Researcher: A phenylalanine on a loop marks this site on the C-type lectin domain of human lymphocyte antigen 75.

The target is: NDASSDKMCPPDEGWKRHGETCYKIYEDEVPFGTNCNLTITSRFEQEYLNDLMKKYDKSLRKYFWTGLRDVDSCGEYNWATVGGRRRAVTFSNWNFLEPASPGGCVAMSTGKSVGKWEVKDCRSFKALSICKK

The starting minibinder is: MTYFQRQYLKAQKSIDHEEYERFKKEFIKKIAEDLLKEKKKIKTRKDRKKLIRKLIKKYIDRDPSNDIVNYLLRQYKRYLIKRGIKPDWDDDDN

Computed backbone of the complex, before any changes:
């Protein structure tokens, strides 16, 4: 067990290490929140997250929030960053024909289309969260 | 595998978000074109939705959610307006 890895991603606090990034699932199903701001910028990262979610949710019925949303309700979805700047999507994993609504927040399904991005109502839809650091 | 199945899979494997946007635009246009061809025969919102589901099954082999069907119907209305064709229904038509 690498003591440097444990300091970076404390497993007793629920963090799991993947390369130089730590991920943690928060089990409460909540409306969209900005405290995690999960970004997904590569297929490799998406595939790791798919595996993580599948290990956690054996029921295949849960959703997990990303940090992706359409703030201005203009149909343009962007990642939130530190300081409130918006970062454009470069890698995407949209479910079939998504986004199909403006003004929403984006969650990932764990069903047969695990990890596919779907627009949900930011306030009324509840999902788990994944944070990274 | 159909043309649209191949294009969808290509777009999903690419790191190029633009490939997905091209697929989406092309598919929406194809559905709108097919709906327009049947405009005289298809008079109700229910029948338009039924045709949309049939077309998605034909081209992609998928059973779409109601949200996707409603989205494509909104896109069809926009397609008609752009071409100067008056939609013969209201947005609230159920």
């Amino acid at each position: 067990n690498d003591a440097s890895s444990d300091k970076m991603c404390p497993p007793d606090e629920g963090w799991k290490r993947h390369g130089e990034t730590c991920y943690k699932i928060y089990e409460d199903e909540v409306p969209f929140g900005t405290n995690c701001n999960l970004t997904i910028t590569s297929r490799f990262e998406q595939e790791y997250l798919n595996d993580l979610m599948k290990k956690y949710d054996k029921s295949l019925r849960k959703y997990f929030w990303t940090g992706l949303r359409d703030v201005d309700s203009c149909g343009e979805y962007n990642w939130a960053t530190v300081g409130g700047r918006r970062r454009a999507v470069t890698f995407s994993n949209w479910n079939f024909l998504e986004p199909a609504s403006p003004g929403g927040c984006v969650a990932m399904s764990t069903g047969k289309s695990v990890g596919k991005w779907e627009v949900k109502d930011c306030r009324s839809f509840k999902a788990l969260s994944i944070c990274k650091k | 595998m159909t043309y649209f199945q191949r294009q969808y899979l290509k777009a999903q494997k690419s790191i190029d978000h633009e490939e997905y946007e091209r697929f989406k635009k092309e598919f929406i246009k194809k559905i709108a074109e097919d709906l327009l061809k049947e405009k005289k025969k298809i008079k109700t919102r229910k029948d338009r939705k039924k045709l949309i589901r049939k077309l998605i099954k034909k081209y992609i082999d998928r059973d779409p959610s109601n949200d996707i069907v409603n989205y494509l119907l909104r896109q069809y209305k926009r397609y008609l307006i752009k071409r100067g064709i008056k939609p013969d229904w209201d947005d609230d038509d159920n």

How do they meet?

Modeller: That phenylalanine, target F96, and its neighbor L97 nestle among binder Y8, F23, F27, I56, I60, R62, I68 and L72, while binder Y20 hydrogen-bonds to the loop's backbone. All structures and binding changes here come from computation, not experiment.

Researcher: What happens with binder mutations I15G, K24L and D61G?

Modeller: Predicted binding hardly changes, so the start stays. On helix 2, L24 still touches target L97 but loses lysine's hydrogen bond to the target P99 backbone. In the binder's loops, G15 gains a possibly compensating backbone bond with target S92, and position 61 remains unengaged.

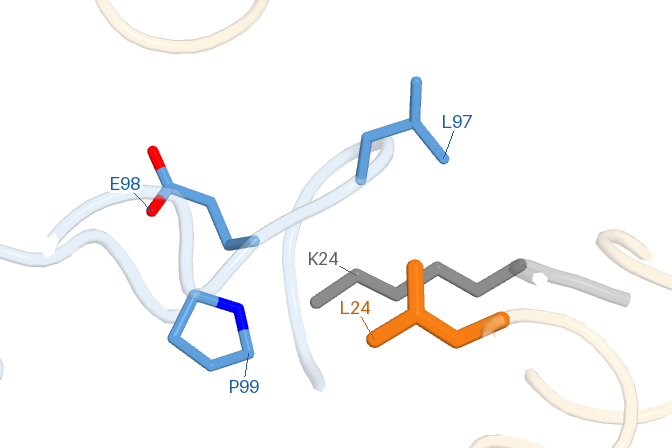
K24L near target L97, E98 and P99, with the old side chain gray, the new orange and target residues blue. Only one of the repeated predictions is pictured each time, with dashes for its possible hydrogen bonds; the discussion ignores those that don't recur across predictions.

Researcher: And K13E, on helix 1?

Modeller: The calculation is indifferent. Lysine only grazes target R43; glutamate makes a backbone hydrogen bond with it, but no salt bridge despite the opposite charges.

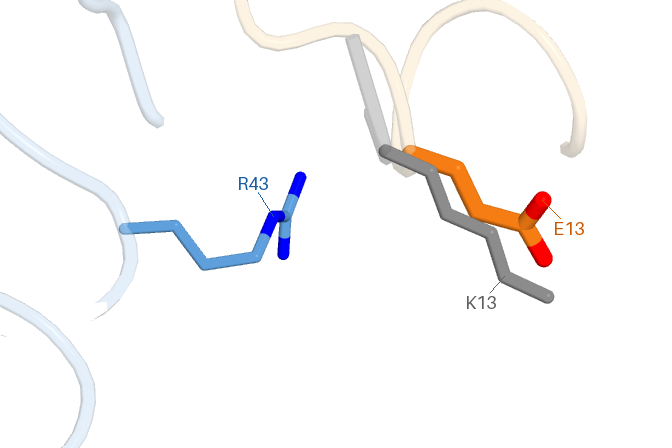
K13E beside target R43.

Researcher: What about Y71F, on helix 4?

Modeller: Predicted stability stays about level. Either ring rests against target A100, suggesting the hydroxyl adds little.

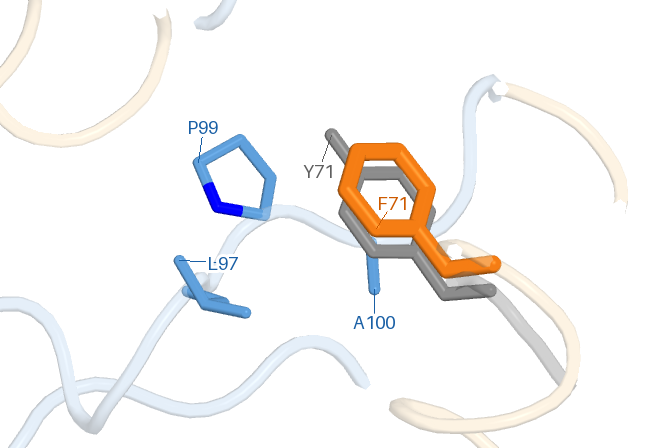
Y71F with target L97, P99 and A100.

Researcher: And R74F, on the same helix?

Modeller: It is slightly disfavored by the calculation. Arginine hydrogen-bonds to the target A100 backbone, which phenylalanine's side chain cannot do, and the ring finds no lasting contact instead.

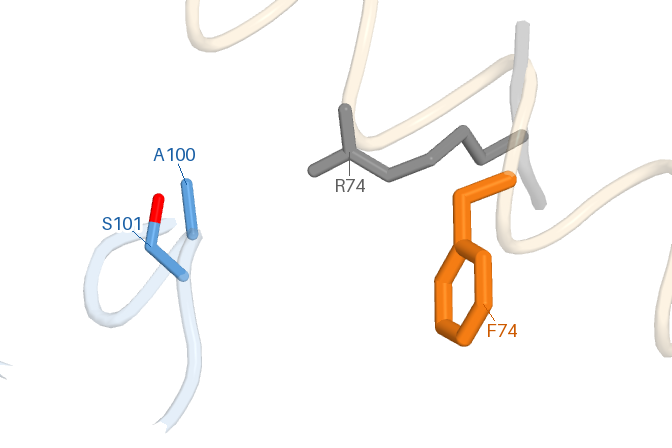
R74F near target A100 and S101.

Researcher: How does K24R fare?

Modeller: This candidate is predicted to bind more weakly. Arginine keeps lysine's contacts with target L97 and P99, so nothing local explains it, though binder H17 loses its packing against target V89 and S92.

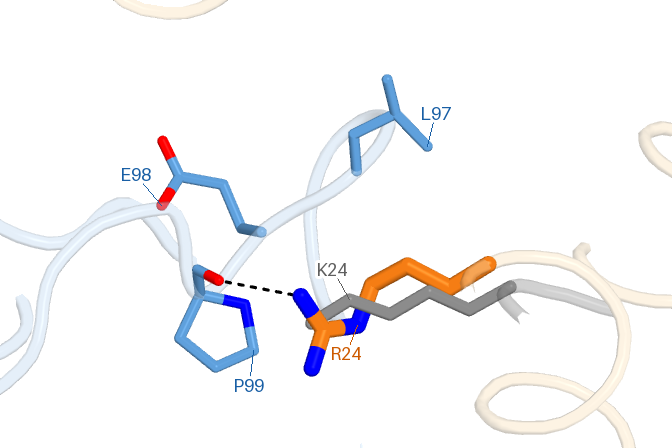
K24R with target L97, E98 and P99.

Researcher: What does L72Y do on helix 4?

Modeller: It is predicted to destabilize the complex greatly. Leucine sits against target L97, whereas tyrosine scarcely reaches it, and binder Y20 loses hydrogen bonds to the backbone of target N95 and L97. A ring with a polar tip may fit this hydrophobic cluster poorly.

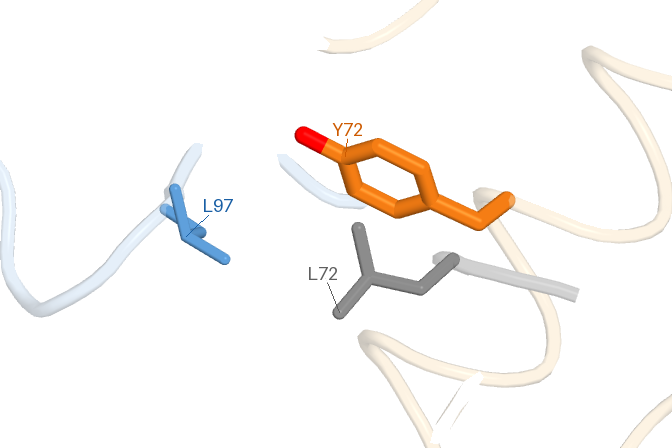
L72Y beside target L97.

Researcher: Suppose Q12W, H17V and F23V come together, across helices 1 and 2.

Modeller: Binding is expected to stay much the same. W12 gives up glutamine's hydrogen bonds with target R43 and W94 but lies against S113 and K116. V17 meets target F91 instead of V89 and S92, and V23 still touches target F96. Gains and losses may cancel.

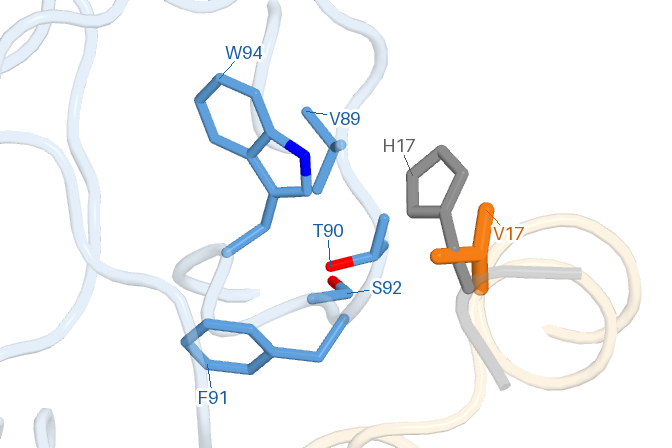
H17V with target V89, F91 and S92.

Researcher: And Y8L, on helix 1, with R74Q?

Modeller: The calculation disfavors the pair. L8 still contacts target F96 but lacks tyrosine's hydrogen bond to its backbone, while Q74 loses arginine's bond to target A100. Either loss could matter.

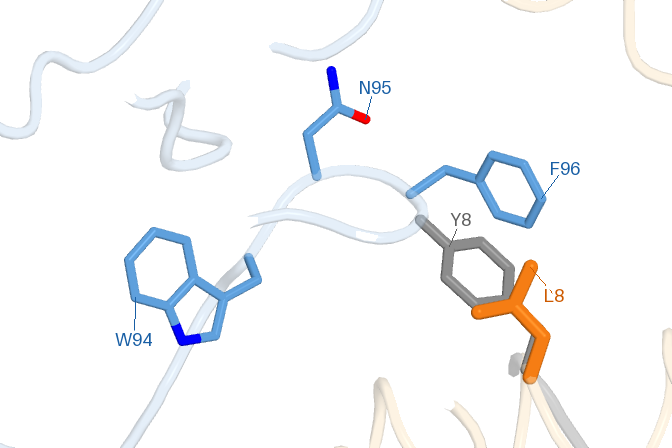
Y8L near target W94, N95 and F96.

Researcher: What of Q12I, K13R and K39N?

Modeller: They are roughly neutral in the calculation. I12 keeps a backbone bond with target R43 but drops glutamine's bonds to W94 and K116. Binder R13 adds a backbone bond to target R43, and position 39, on helix 2, stays off the interface. Glutamine at 12 seems replaceable.

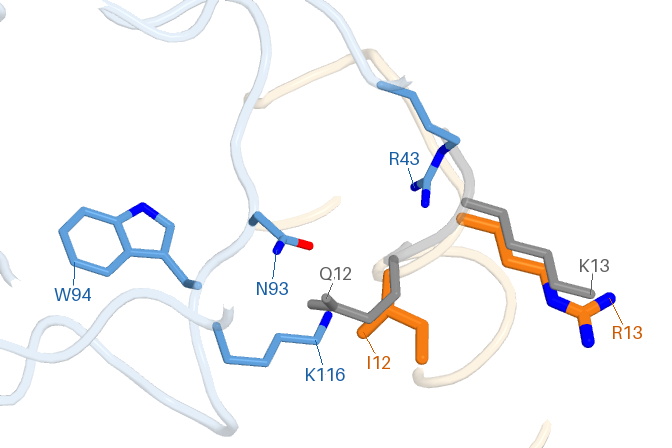
Q12I and K13R with target R43, W94 and K116.

Researcher: How about I28A and A32T, on helix 2?

Modeller: Weaker binding is predicted, leaving the start as the best design so far. Neither position holds onto the target before or after, so direct contacts offer no explanation. The helix's own packing might suffer.

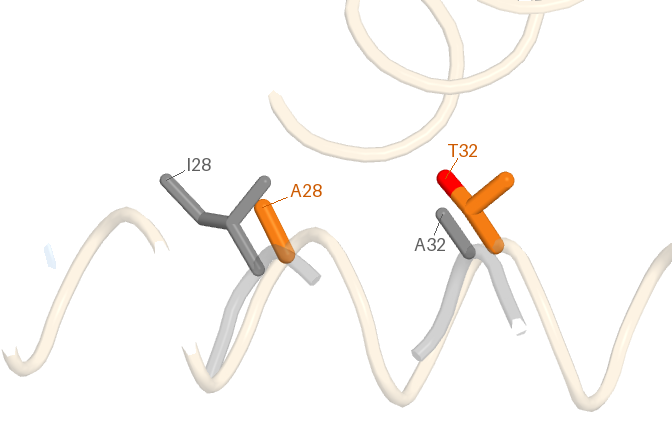
I28A and A32T on the binder.

Researcher: And D67K, on helix 4?

Modeller: It is predicted to stabilize the complex, giving a new best design so far. Aspartate has no lasting contact, whereas lysine forms a salt bridge with target E98, lies against A100 and hydrogen-bonds to the V119 backbone. A longer, positive side chain apparently suits this acidic neighborhood.

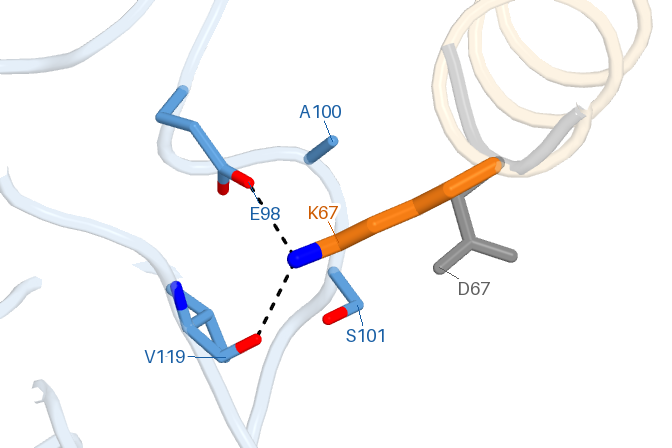
D67K with target E98, A100 and V119.

Researcher: From there, what do I15Q, K67N and L72F do?

Modeller: The candidate is predicted to bind slightly more tightly, and all three carry forward. Where isoleucine only brushes the target, Q15 hydrogen-bonds to target R43 and N93, rests against R43 and F91, and pairs backbones with S92. F72 preserves the packing with target L97, which binder F23 and I56 now join. N67 surrenders lysine's interactions, perhaps masking a larger gain, but no mutation is isolated.

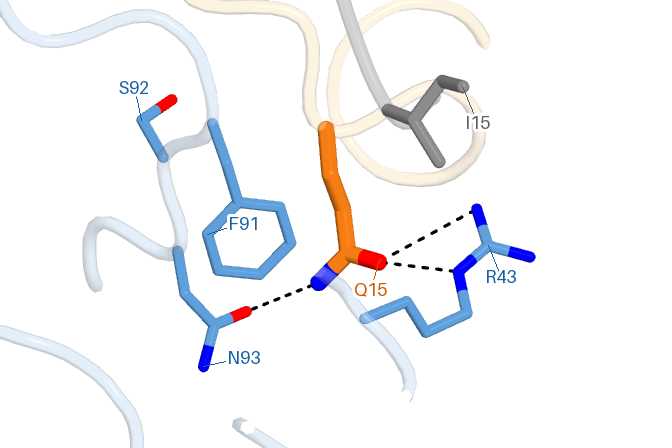
I15Q among target R43, F91, S92 and N93.

Researcher: What about K13W with Q15F?

Modeller: Predicted binding is essentially unchanged, and neither is kept. W13 trades a backbone bond with target R43 for packing. F15 loses glutamine's side-chain hydrogen bonds but covers target R43, F91 and N93 and retains the S92 backbone bond, so packing may substitute for polar contacts.

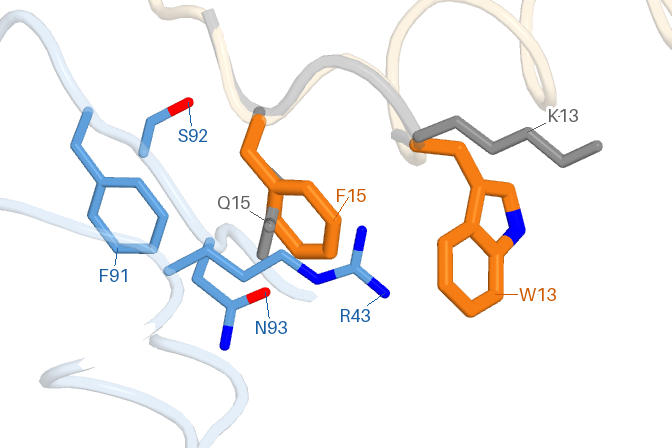
Q15F and K13W near target R43, F91, S92 and N93.

Researcher: And K13W with the loop mutation R62I?

Modeller: That pair is strongly disfavored by the calculation. Position 13 keeps its backbone bond with target R43 and position 62 still meets target F96, though binder F23 and I56 lose target L97. These contacts hardly explain so large a drop. Since K13W is tolerated alongside Q15F, suspicion falls on R62I, without proof.

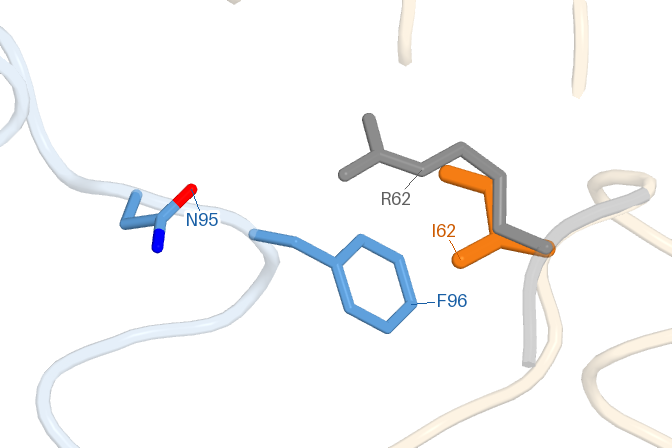
R62I beside target N95 and F96.

Researcher: How do N67K and Y71N fare?

Modeller: Tighter binding is predicted, and both are kept. Unlike the loosely touching asparagine, K67 lies against target A100 and bonds to the V119 backbone, this time without the E98 salt bridge. N71 touches target A100 as tyrosine does. The D67K result suggests lysine contributes, though N71 may too.

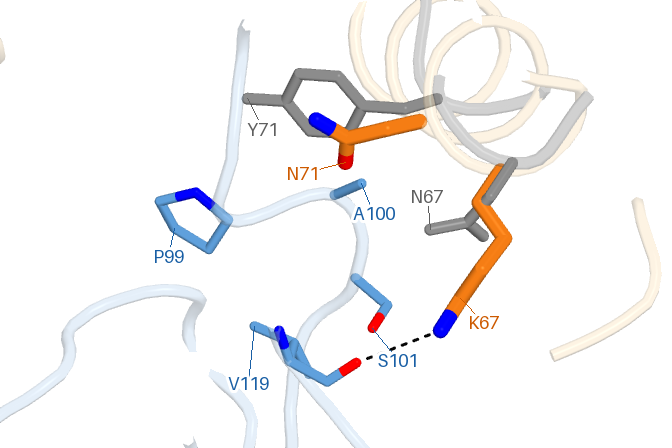
N67K and Y71N with target P99, A100, S101 and V119.

Researcher: Which design is best overall?

Modeller: That candidate, which carries I15Q, D67K, Y71N and L72F relative to the start and is predicted to bind far more tightly than it, with a confidently modelled interface.

Its sequence is: MTYFQRQYLKAQKSQDHEEYERFKKEFIKKIAEDLLKEKKKIKTRKDRKKLIRKLIKKYIDRDPSNKIVNNFLRQYKRYLIKRGIKPDWDDDDN

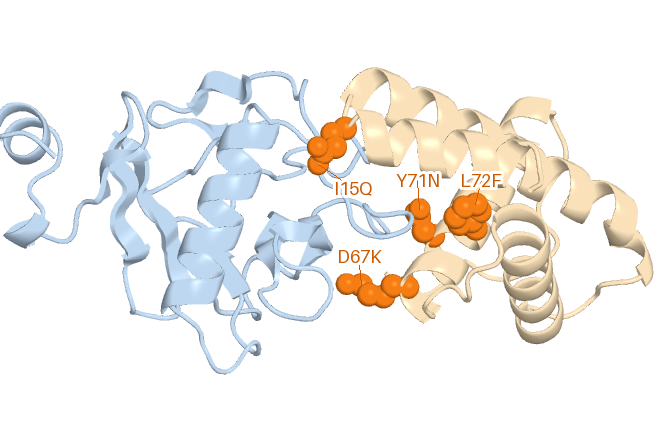
The whole final complex, target pale blue and binder pale orange, with side chains that differ from the start as orange spheres.

Researcher: So what does this target want from a binder?

Modeller: The predictions favor a hydrophobic cradle for target F96 and L97, built from binder Y8, F23, F27, I56, I60, I68 and leucine or phenylalanine at 72. Around it, they favor side chains that hydrogen-bond to the target backbone, such as binder Y20, K24 and especially K67, the only gain shown by a lone mutation. Glutamine or phenylalanine at binder 15 appears to suit the patch around target R43 and F91, while binder positions 12, 13 and 71 look tolerant.

The calculation disfavors tyrosine at binder 72, arginine at 24 and, slightly, phenylalanine at 74. It also argues against Y8L with R74Q, K13W with R62I, and I28A with A32T, even though that last pair lies outside the interface.